# A minibinder against a STAS/SEC14 domain-containing protein

The target was a STAS/SEC14 domain-containing protein from Microbulbifer.

Target sequence: MPSSIEPLGEPVQEKAVSFQVRFNAATRVVNIGFFDRVDGAEKHAAVRQVAEKYGHLHPLLVLADVRKADIQMSLEERRALGSYIAHLPGISQGRFAVLHAPEYNANVVIDSAARKEGLALMEFVTEQAAEHWLIGDEH

Starting binder sequence: MSIEEQADELREELGDENYSVEFAEDNGEALFSYRVVDDDDPEGPLEFQEKFRRVVRRVRRRNR

The two are predicted to dock like this:
């Protein structure tokens, strides 16, 4: 489909993105909020933004909030993303908390694939538990 | 029925060594979830998630 916005240079679009990346300086946690319809391109964009802006952090602590996300990705795309994250320089050494809706983890296939390939990832249903685990009473 | 008793009922009904039933309390509300312990099937977590949701709905309805 032809783009109606900035056909030149970088493929930058004015469309609202379905994620937001924020850094909490007090806790040093990188927060990624996903909301509404989220496709593979948006998932990859979020991961790349974290890698570019925060991949230098040691430790890299990420809270991925998928409580309001409707993931629009095939099973194969989800598995591939999990594998991609687990091996991406700057990201693969990070510690990830996935905050999901009670009884339903929109990220479950991605999480499973990433953890199987060694990513330090744990799932939570409360923000408090996720932050506690990330910030590290768990030496 | 207490939150802990409901969690035990879920564990009994879901009885699957590849998944662990978890619970938390937030502002007096019971939040049930699960964690993947070990599953080699790439579709397994999605299938379990569907079963988990059905069982939780049934348990909540029975207890309220």
């Amino acid at each position: 489909m032809p783009s109606s916005i900035e056909p030149l240079g970088e493929p930058v679009q004015e469309k609202a993105v379905s994620f937001q990346v924020r850094f909490n300086a007090a806790t040093r946690v990188v927060n990624i909020g996903f909301f509404d319809r989220v496709d593979g391109a948006e998932k990859h964009a979020a991961v790349r933004q974290v890698a570019e802006k925060y991949g230098h952090l040691h430790p890299l602590l990420v809270l991925a909030d998928v409580r309001k996300a409707d993931i629009q990705m095939s099973l194969e795309e989800r598995r591939a993303l999990g594998s991609y994250i687990a091996h991406l320089p700057g990201i693969s050494q990070g510690r990830f908390a996935v905050l999901h809706a009670p009884e339903y983890n929109a990220n479950v296939v991605i999480d499973s694939a990433a953890r199987k390939e060694g990513l330090a990832l744990m799932e939570f249903v409360t923000e408090q538990a996720a932050e506690h685990w990330l910030i590290g009473d768990e030496h | 029925m207490s939150i802990e008793e409901q969690a035990d009922e879920l564990r009994e009904e879901l009885g699957d060594e590849n998944y662990s039933v978890e619970f938390a309390e937030d502002n007096g509300e019971a939040l049930f979830s699960y964690r993947v312990v070990d599953d080699d099937d790439p579709e397994g977590p999605l299938e379990f998630q569907e079963k988990f949701r059905r069982v939780v709905r049934r348990v909540r309805r029975r207890n309220r």

All structures, and whether each swap raised or lowered binding, were predicted by computation and not checked by experiment.

## Around the target's loops and neighbouring strand

The first variant changed the binder's glutamine 49 to tryptophan, and computed binding went down. Gln49, in the binder's second helix, had rested against the target's Tyr104 and Asn105 and formed a hydrogen bond to the Asn105 backbone. The variant could not be placed on the target with confidence. A bulky indole was probably a poor substitute for a slender amide that bonded to this loop.

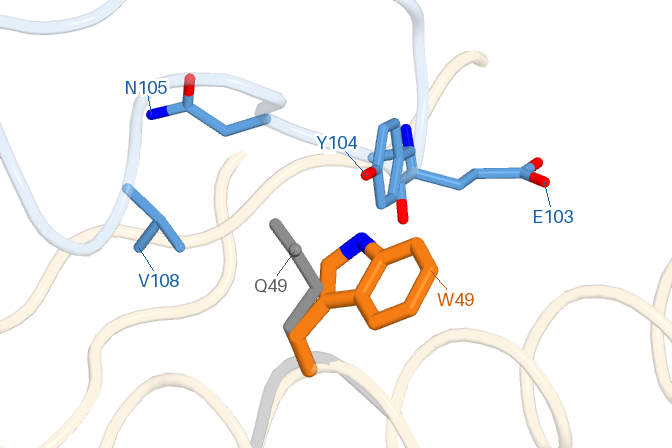
Glutamine 49 to tryptophan, laid onto the earlier pose, with the old side chain in gray, the new one in orange and the target's Glu103, Tyr104, Asn105 and Val108 in blue. Dashes in these pictures mark polar contacts in a single prediction; a bond that most other predictions lack is treated as absent in the text.

Swapping serine 33 to glutamine, in the binder's second strand, gave a better predicted binder. Serine had only grazed the target's His100 and Val125. Glutamine formed hydrogen bonds to His100 and the backbone of Glu123 and lay against Val125, while the binder's Arg35 also gained a hydrogen bond to the Glu123 backbone. The longer side chain apparently reached polar partners that serine could not. This variant became the running best.

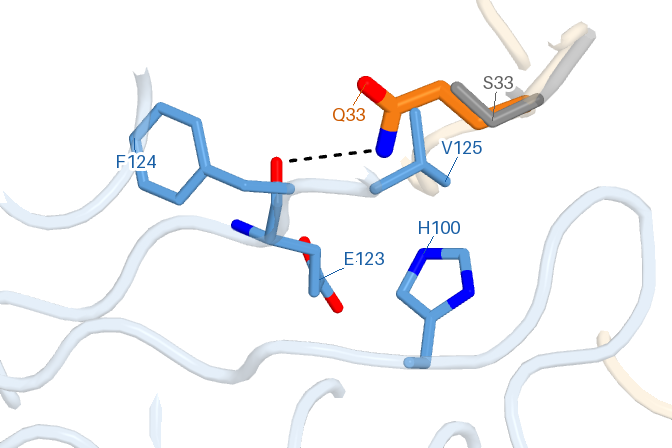
Serine 33 to glutamine, with the target's His100, Glu123, Phe124 and Val125.

In the binder's first strand, alanine 24 to serine was predicted to impair binding. Alanine had made only marginal contact with the target's Val125 and Thr126, and the variant had no reliable pose. A hydroxyl may have been unwelcome beside the valine, but such faint contacts explained little.

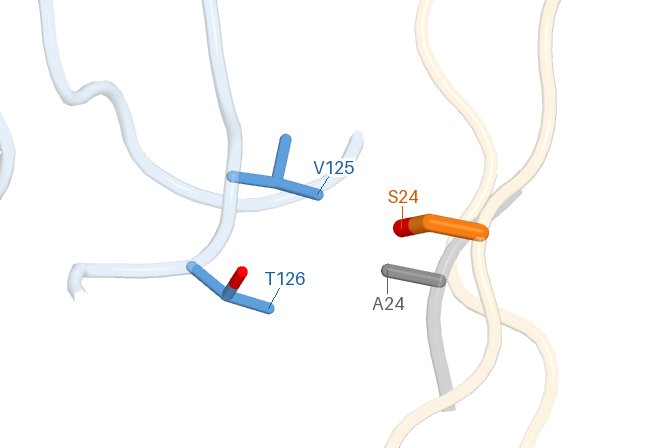
Alanine 24 to serine, with the target's Val125 and Thr126.

## Beside the target's Pro102 and Glu103

Computed binding fell with the swap of valine 56 to histidine in the binder's second helix. Valine had touched the target's Glu103, and histidine touched Pro102 as well. However, the backbone hydrogen bond between the binder's Phe32 and the target's Glu103 disappeared. The larger ring may have shifted the two chains enough to trade a well-aligned bond for a less useful contact.

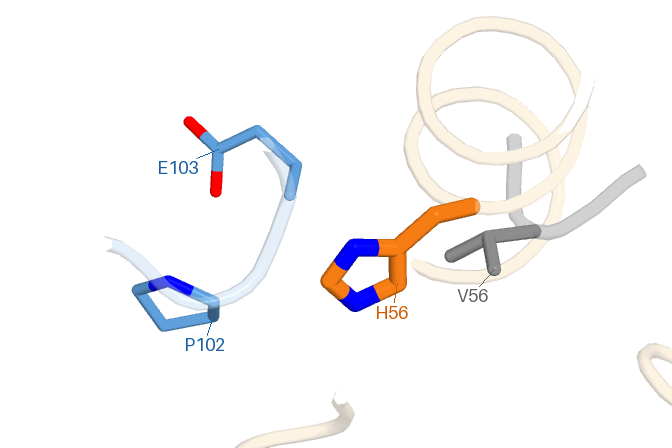
Valine 56 to histidine, with the target's Pro102 and Glu103.

Changing the same valine 56 to alanine left computed binding about the same. Alanine still met the target's Glu103, which suggested that a small side chain was sufficient here. The running best kept its valine.

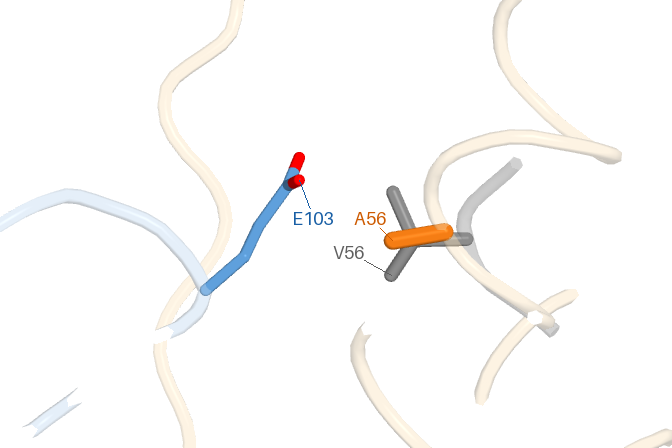
Valine 56 to alanine, with the target's Glu103.

Leucine 31 to isoleucine, in the binder's second strand, made a poorer predicted binder. Leucine had nestled against the target's Pro102 and Val125, whereas the variant's placement was uncertain. The two side chains share their size and hydrophobic character, so the likely cause was shape: isoleucine branches closer to the backbone.

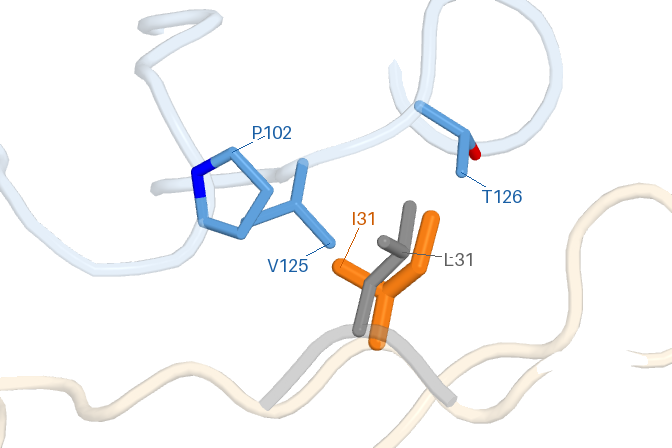
Leucine 31 to isoleucine, with the target's Pro102, Val125 and Thr126.

With phenylalanine 52 to asparagine, computed binding dropped sharply. The ring had extended from the binder's second helix to lie against the target's Glu103, and no dependable pose emerged without it. Glutamate has a hydrocarbon stem as well as a charged tip, and a short amide probably could not cover it as the ring had.

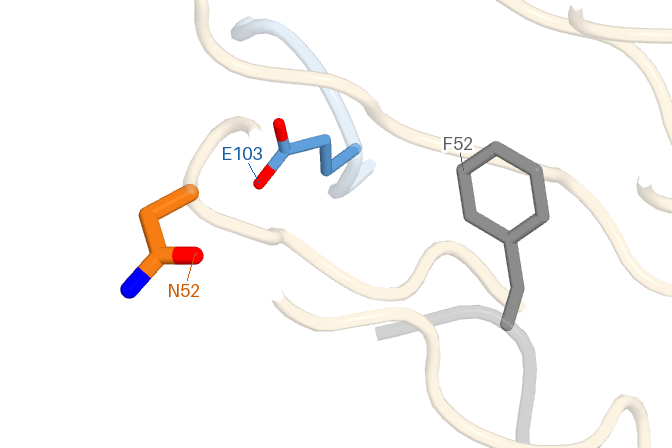
Phenylalanine 52 to asparagine, laid onto the earlier pose, with the target's Glu103.

## The binder's strands

The swap of phenylalanine 23 to tyrosine, in the binder's first strand, was predicted to improve binding. Neither residue made lasting contact with the target, although the binder's Arg35 now also leaned against the target's Glu123. The added hydroxyl may have acted indirectly through the binder's own fold, but the contacts did not show how. Tyr23 joined Gln33 in the running best.

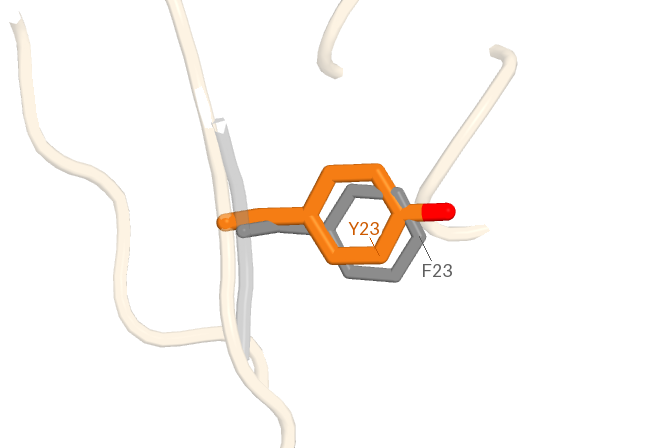
Phenylalanine 23 to tyrosine, with no target residue near enough to be drawn.

Arginine 35 to asparagine produced a far poorer predicted binder. From the binder's second strand, arginine had lain along the target's Met122 and Glu123 and bonded to the Glu123 backbone. The variant could not be positioned reliably. Asparagine can form hydrogen bonds too, but it presumably lacked the length to combine bonding with packing along the target's strand.

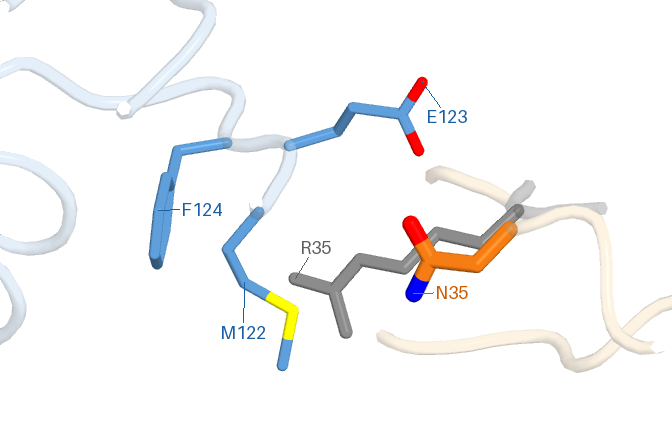
Arginine 35 to asparagine, with the target's Met122, Glu123 and Phe124.

## The ends of the binder's second helix

Computed binding went down steeply with proline 42 to glutamine. This proline, at the start of the binder's helix, had touched the target's Arg79, and the variant yielded no trustworthy pose. Proline restricts the backbone and often suits the first turn of a helix, so the swap may have cost local shape as well as a nonpolar contact.

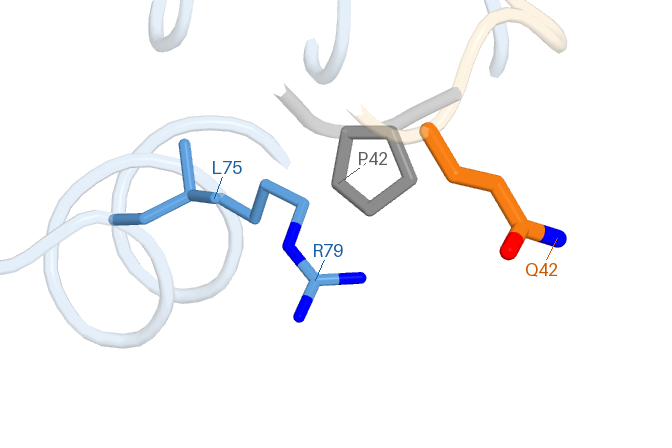
Proline 42 to glutamine, laid onto the earlier pose, with the target's Leu75 and Arg79.

One turn along, proline 45 to isoleucine raised computed binding. Both residues met the target's Val108, but the surroundings changed. The binder's Asp40, Pro42 and Leu46 gained contacts with the target's Lys116, Val109 and Leu75, respectively, while the binder's Arg35 lost its packing against the target's Glu123. Isoleucine offered more hydrophobic surface and restored a backbone NH, which may have let the helix settle more closely on this nonpolar patch. The swap was carried forward.

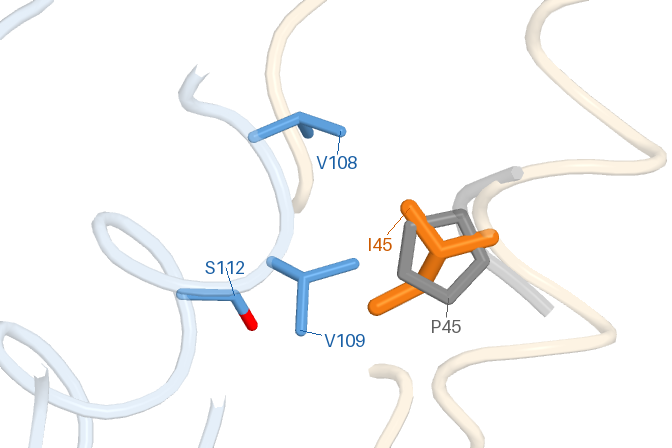
Proline 45 to isoleucine, with the target's Val108, Val109 and Ser112.

At the helix's other end, arginine 60 to lysine made no appreciable difference to computed binding. Each formed a salt bridge with the target's Glu103, so either positive group appeared to serve. Arg60 stayed in the running best.

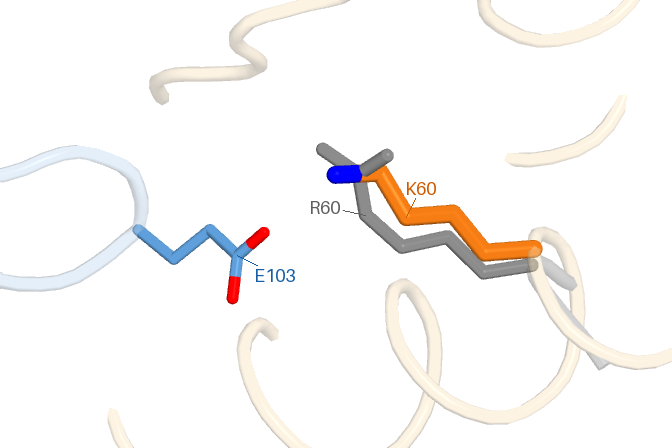
Arginine 60 to lysine, with the target's Glu103.

## Nonpolar patches on the target

Changing the binder's leucine 31 to valine was predicted to impair binding severely. Valine still touched the target's Pro102 and Val125, so the contacts alone did not account for the loss. Taken with the isoleucine variant, the result suggested that branching next to the backbone fitted poorly here, and that shorter reach made matters worse.

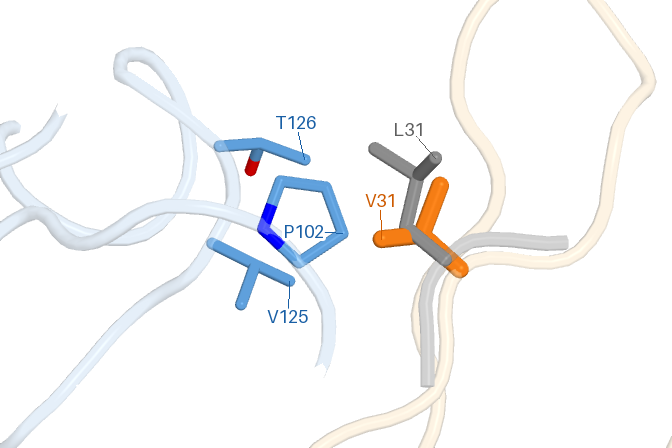
Leucine 31 to valine, with the target's Pro102, Val125 and Thr126.

The variant carrying proline 42 to isoleucine was a poorer predicted binder. In the running best, proline lay against the target's Leu75 and Val109, and isoleucine kept both and added Arg79. The binder's Asp39 gained packing and a hydrogen bond with the target's Ser112 and a salt bridge with Arg115, while the binder's Asp40 lost its packing on the target's Lys116. The added contacts brought no net benefit. Since polar and hydrophobic replacements had both fared worse, proline's backbone constraint probably mattered.

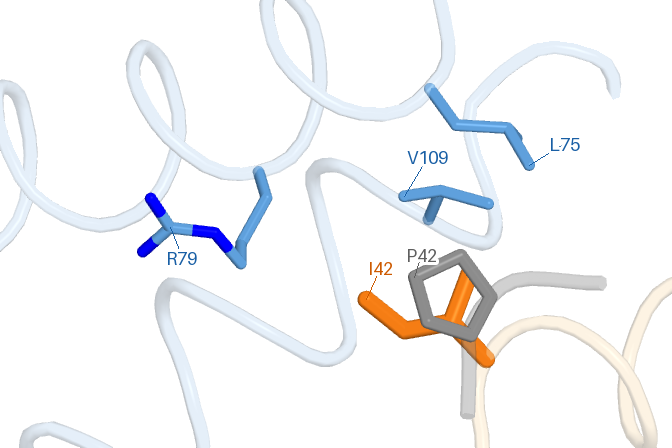
Proline 42 to isoleucine, with the target's Leu75, Arg79 and Val109.

## The binder's second strand and second helix

Valine 36 to tyrosine, in the binder's strand, lowered computed binding greatly. Val36 had been linked to the target's Arg115 by a backbone hydrogen bond, whereas tyrosine only brushed that residue. The binder's Gln49 gained packing against the target's Asn105, evidently without compensating. The large ring may have pushed the strand out of bonding position.

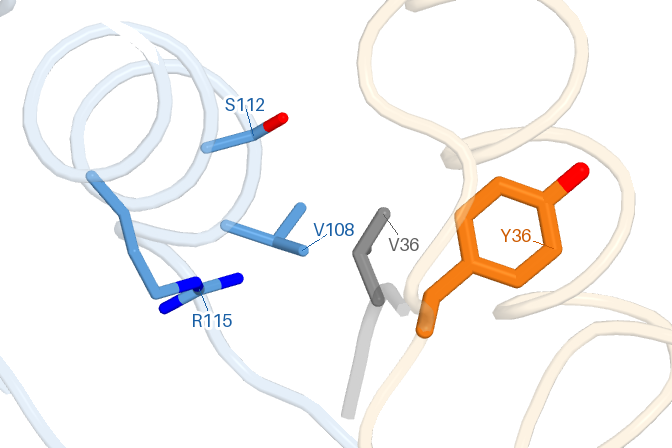
Valine 36 to tyrosine, with the target's Val108, Ser112 and Arg115.

Next to it, arginine 35 to threonine was predicted to impair binding. Arginine's packing on the target's Met122 and its hydrogen bond to the Glu123 backbone gave way to glancing contacts with Arg115 and Glu123, although the binder's Val36 gained contact with the target's Ser112. Threonine generally suits strands, but like asparagine it seemed too short to do arginine's work.

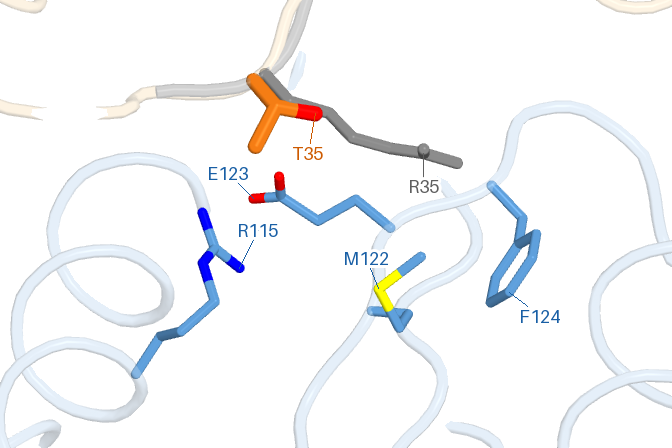
Arginine 35 to threonine, with the target's Arg115, Met122, Glu123 and Phe124.

In the binder's helix, phenylalanine 52 to lysine gave a much poorer predicted binder. Phenylalanine had rested on the target's Glu103, and although lysine offered the opposite charge to that residue, the variant found no convincing pose. As with asparagine, the likely loss was the broad hydrophobic ring, which may also have supported the binder's own fold.

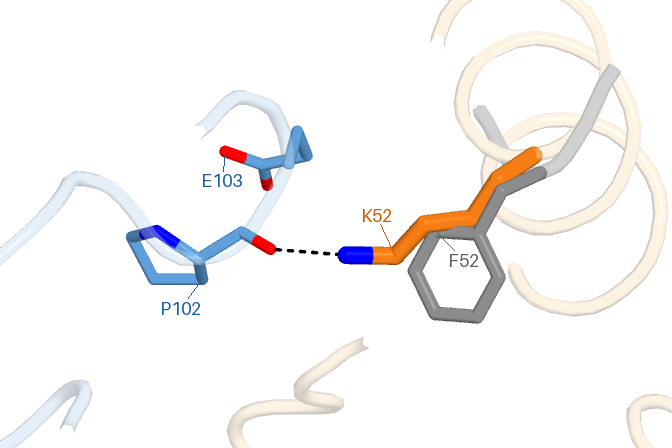
Phenylalanine 52 to lysine, with the target's Pro102 and Glu103.

Computed binding went up with tyrosine 34 to phenylalanine in the binder's strand. Both rings sat against the target's Val108, and after the swap the binder's Arg35 and Val36 gained packing against the target's Glu123 and Ser112, respectively. Removing the hydroxyl may have avoided burying a polar group beside the valine and let the strand lie closer. This variant became the running best.

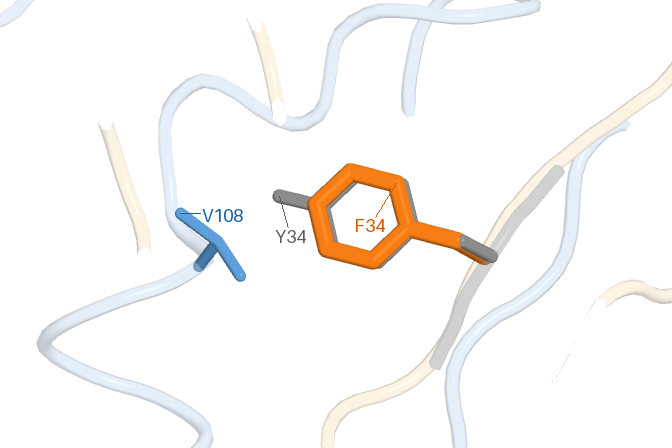
Tyrosine 34 to phenylalanine, with the target's Val108.

## The whole interface

The best design overall combined serine 33 to glutamine, phenylalanine 23 to tyrosine, proline 45 to isoleucine and tyrosine 34 to phenylalanine. It was a far better predicted binder than the starting design, and its interface was modelled with confidence.

Final binder sequence: MSIEEQADELREELGDENYSVEYAEDNGEALFQFRVVDDDDPEGILEFQEKFRRVVRRVRRRNR

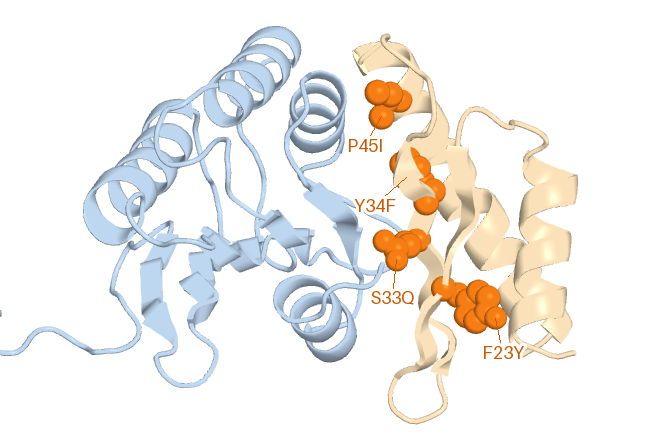
The final complex, with the target in pale blue, the binder in pale orange and the side chains that differ from the start as orange spheres.

Along the binder's second strand, the predictions favored leucine at position 31 against the target's Pro102 and Val125, and phenylalanine at 34 against Val108. They favored long hydrogen-bonding side chains at 33 and 35, where glutamine and arginine both reached the target's Glu123 backbone and glutamine also reached His100. Backbone hydrogen bonds tied the binder's Phe32 and Val36 to the target's Glu103 and Arg115, respectively. Away from the interface, tyrosine was preferred to phenylalanine at binder position 23.

In the binder's second helix, the predictions favored proline at 42 and hydrophobic isoleucine at 45 for the target's Leu75, Val108 and Val109 patch, with glutamine at 49 and phenylalanine at 52 against the target's loop from Glu103 to Asn105. Binder position 56 accepted valine or alanine, and position 60 accepted arginine or lysine.

The binder changes to avoid, by these predictions, were bulky rings at 36, 49 and 56, branching next to the backbone at 31, short side chains at 35, serine at 24, polar or charged residues at 52, and replacing Pro42. Side chains that fitted the local shape and preserved backbone hydrogen bonds appeared to do more for computed binding than added bulk or added contacts alone.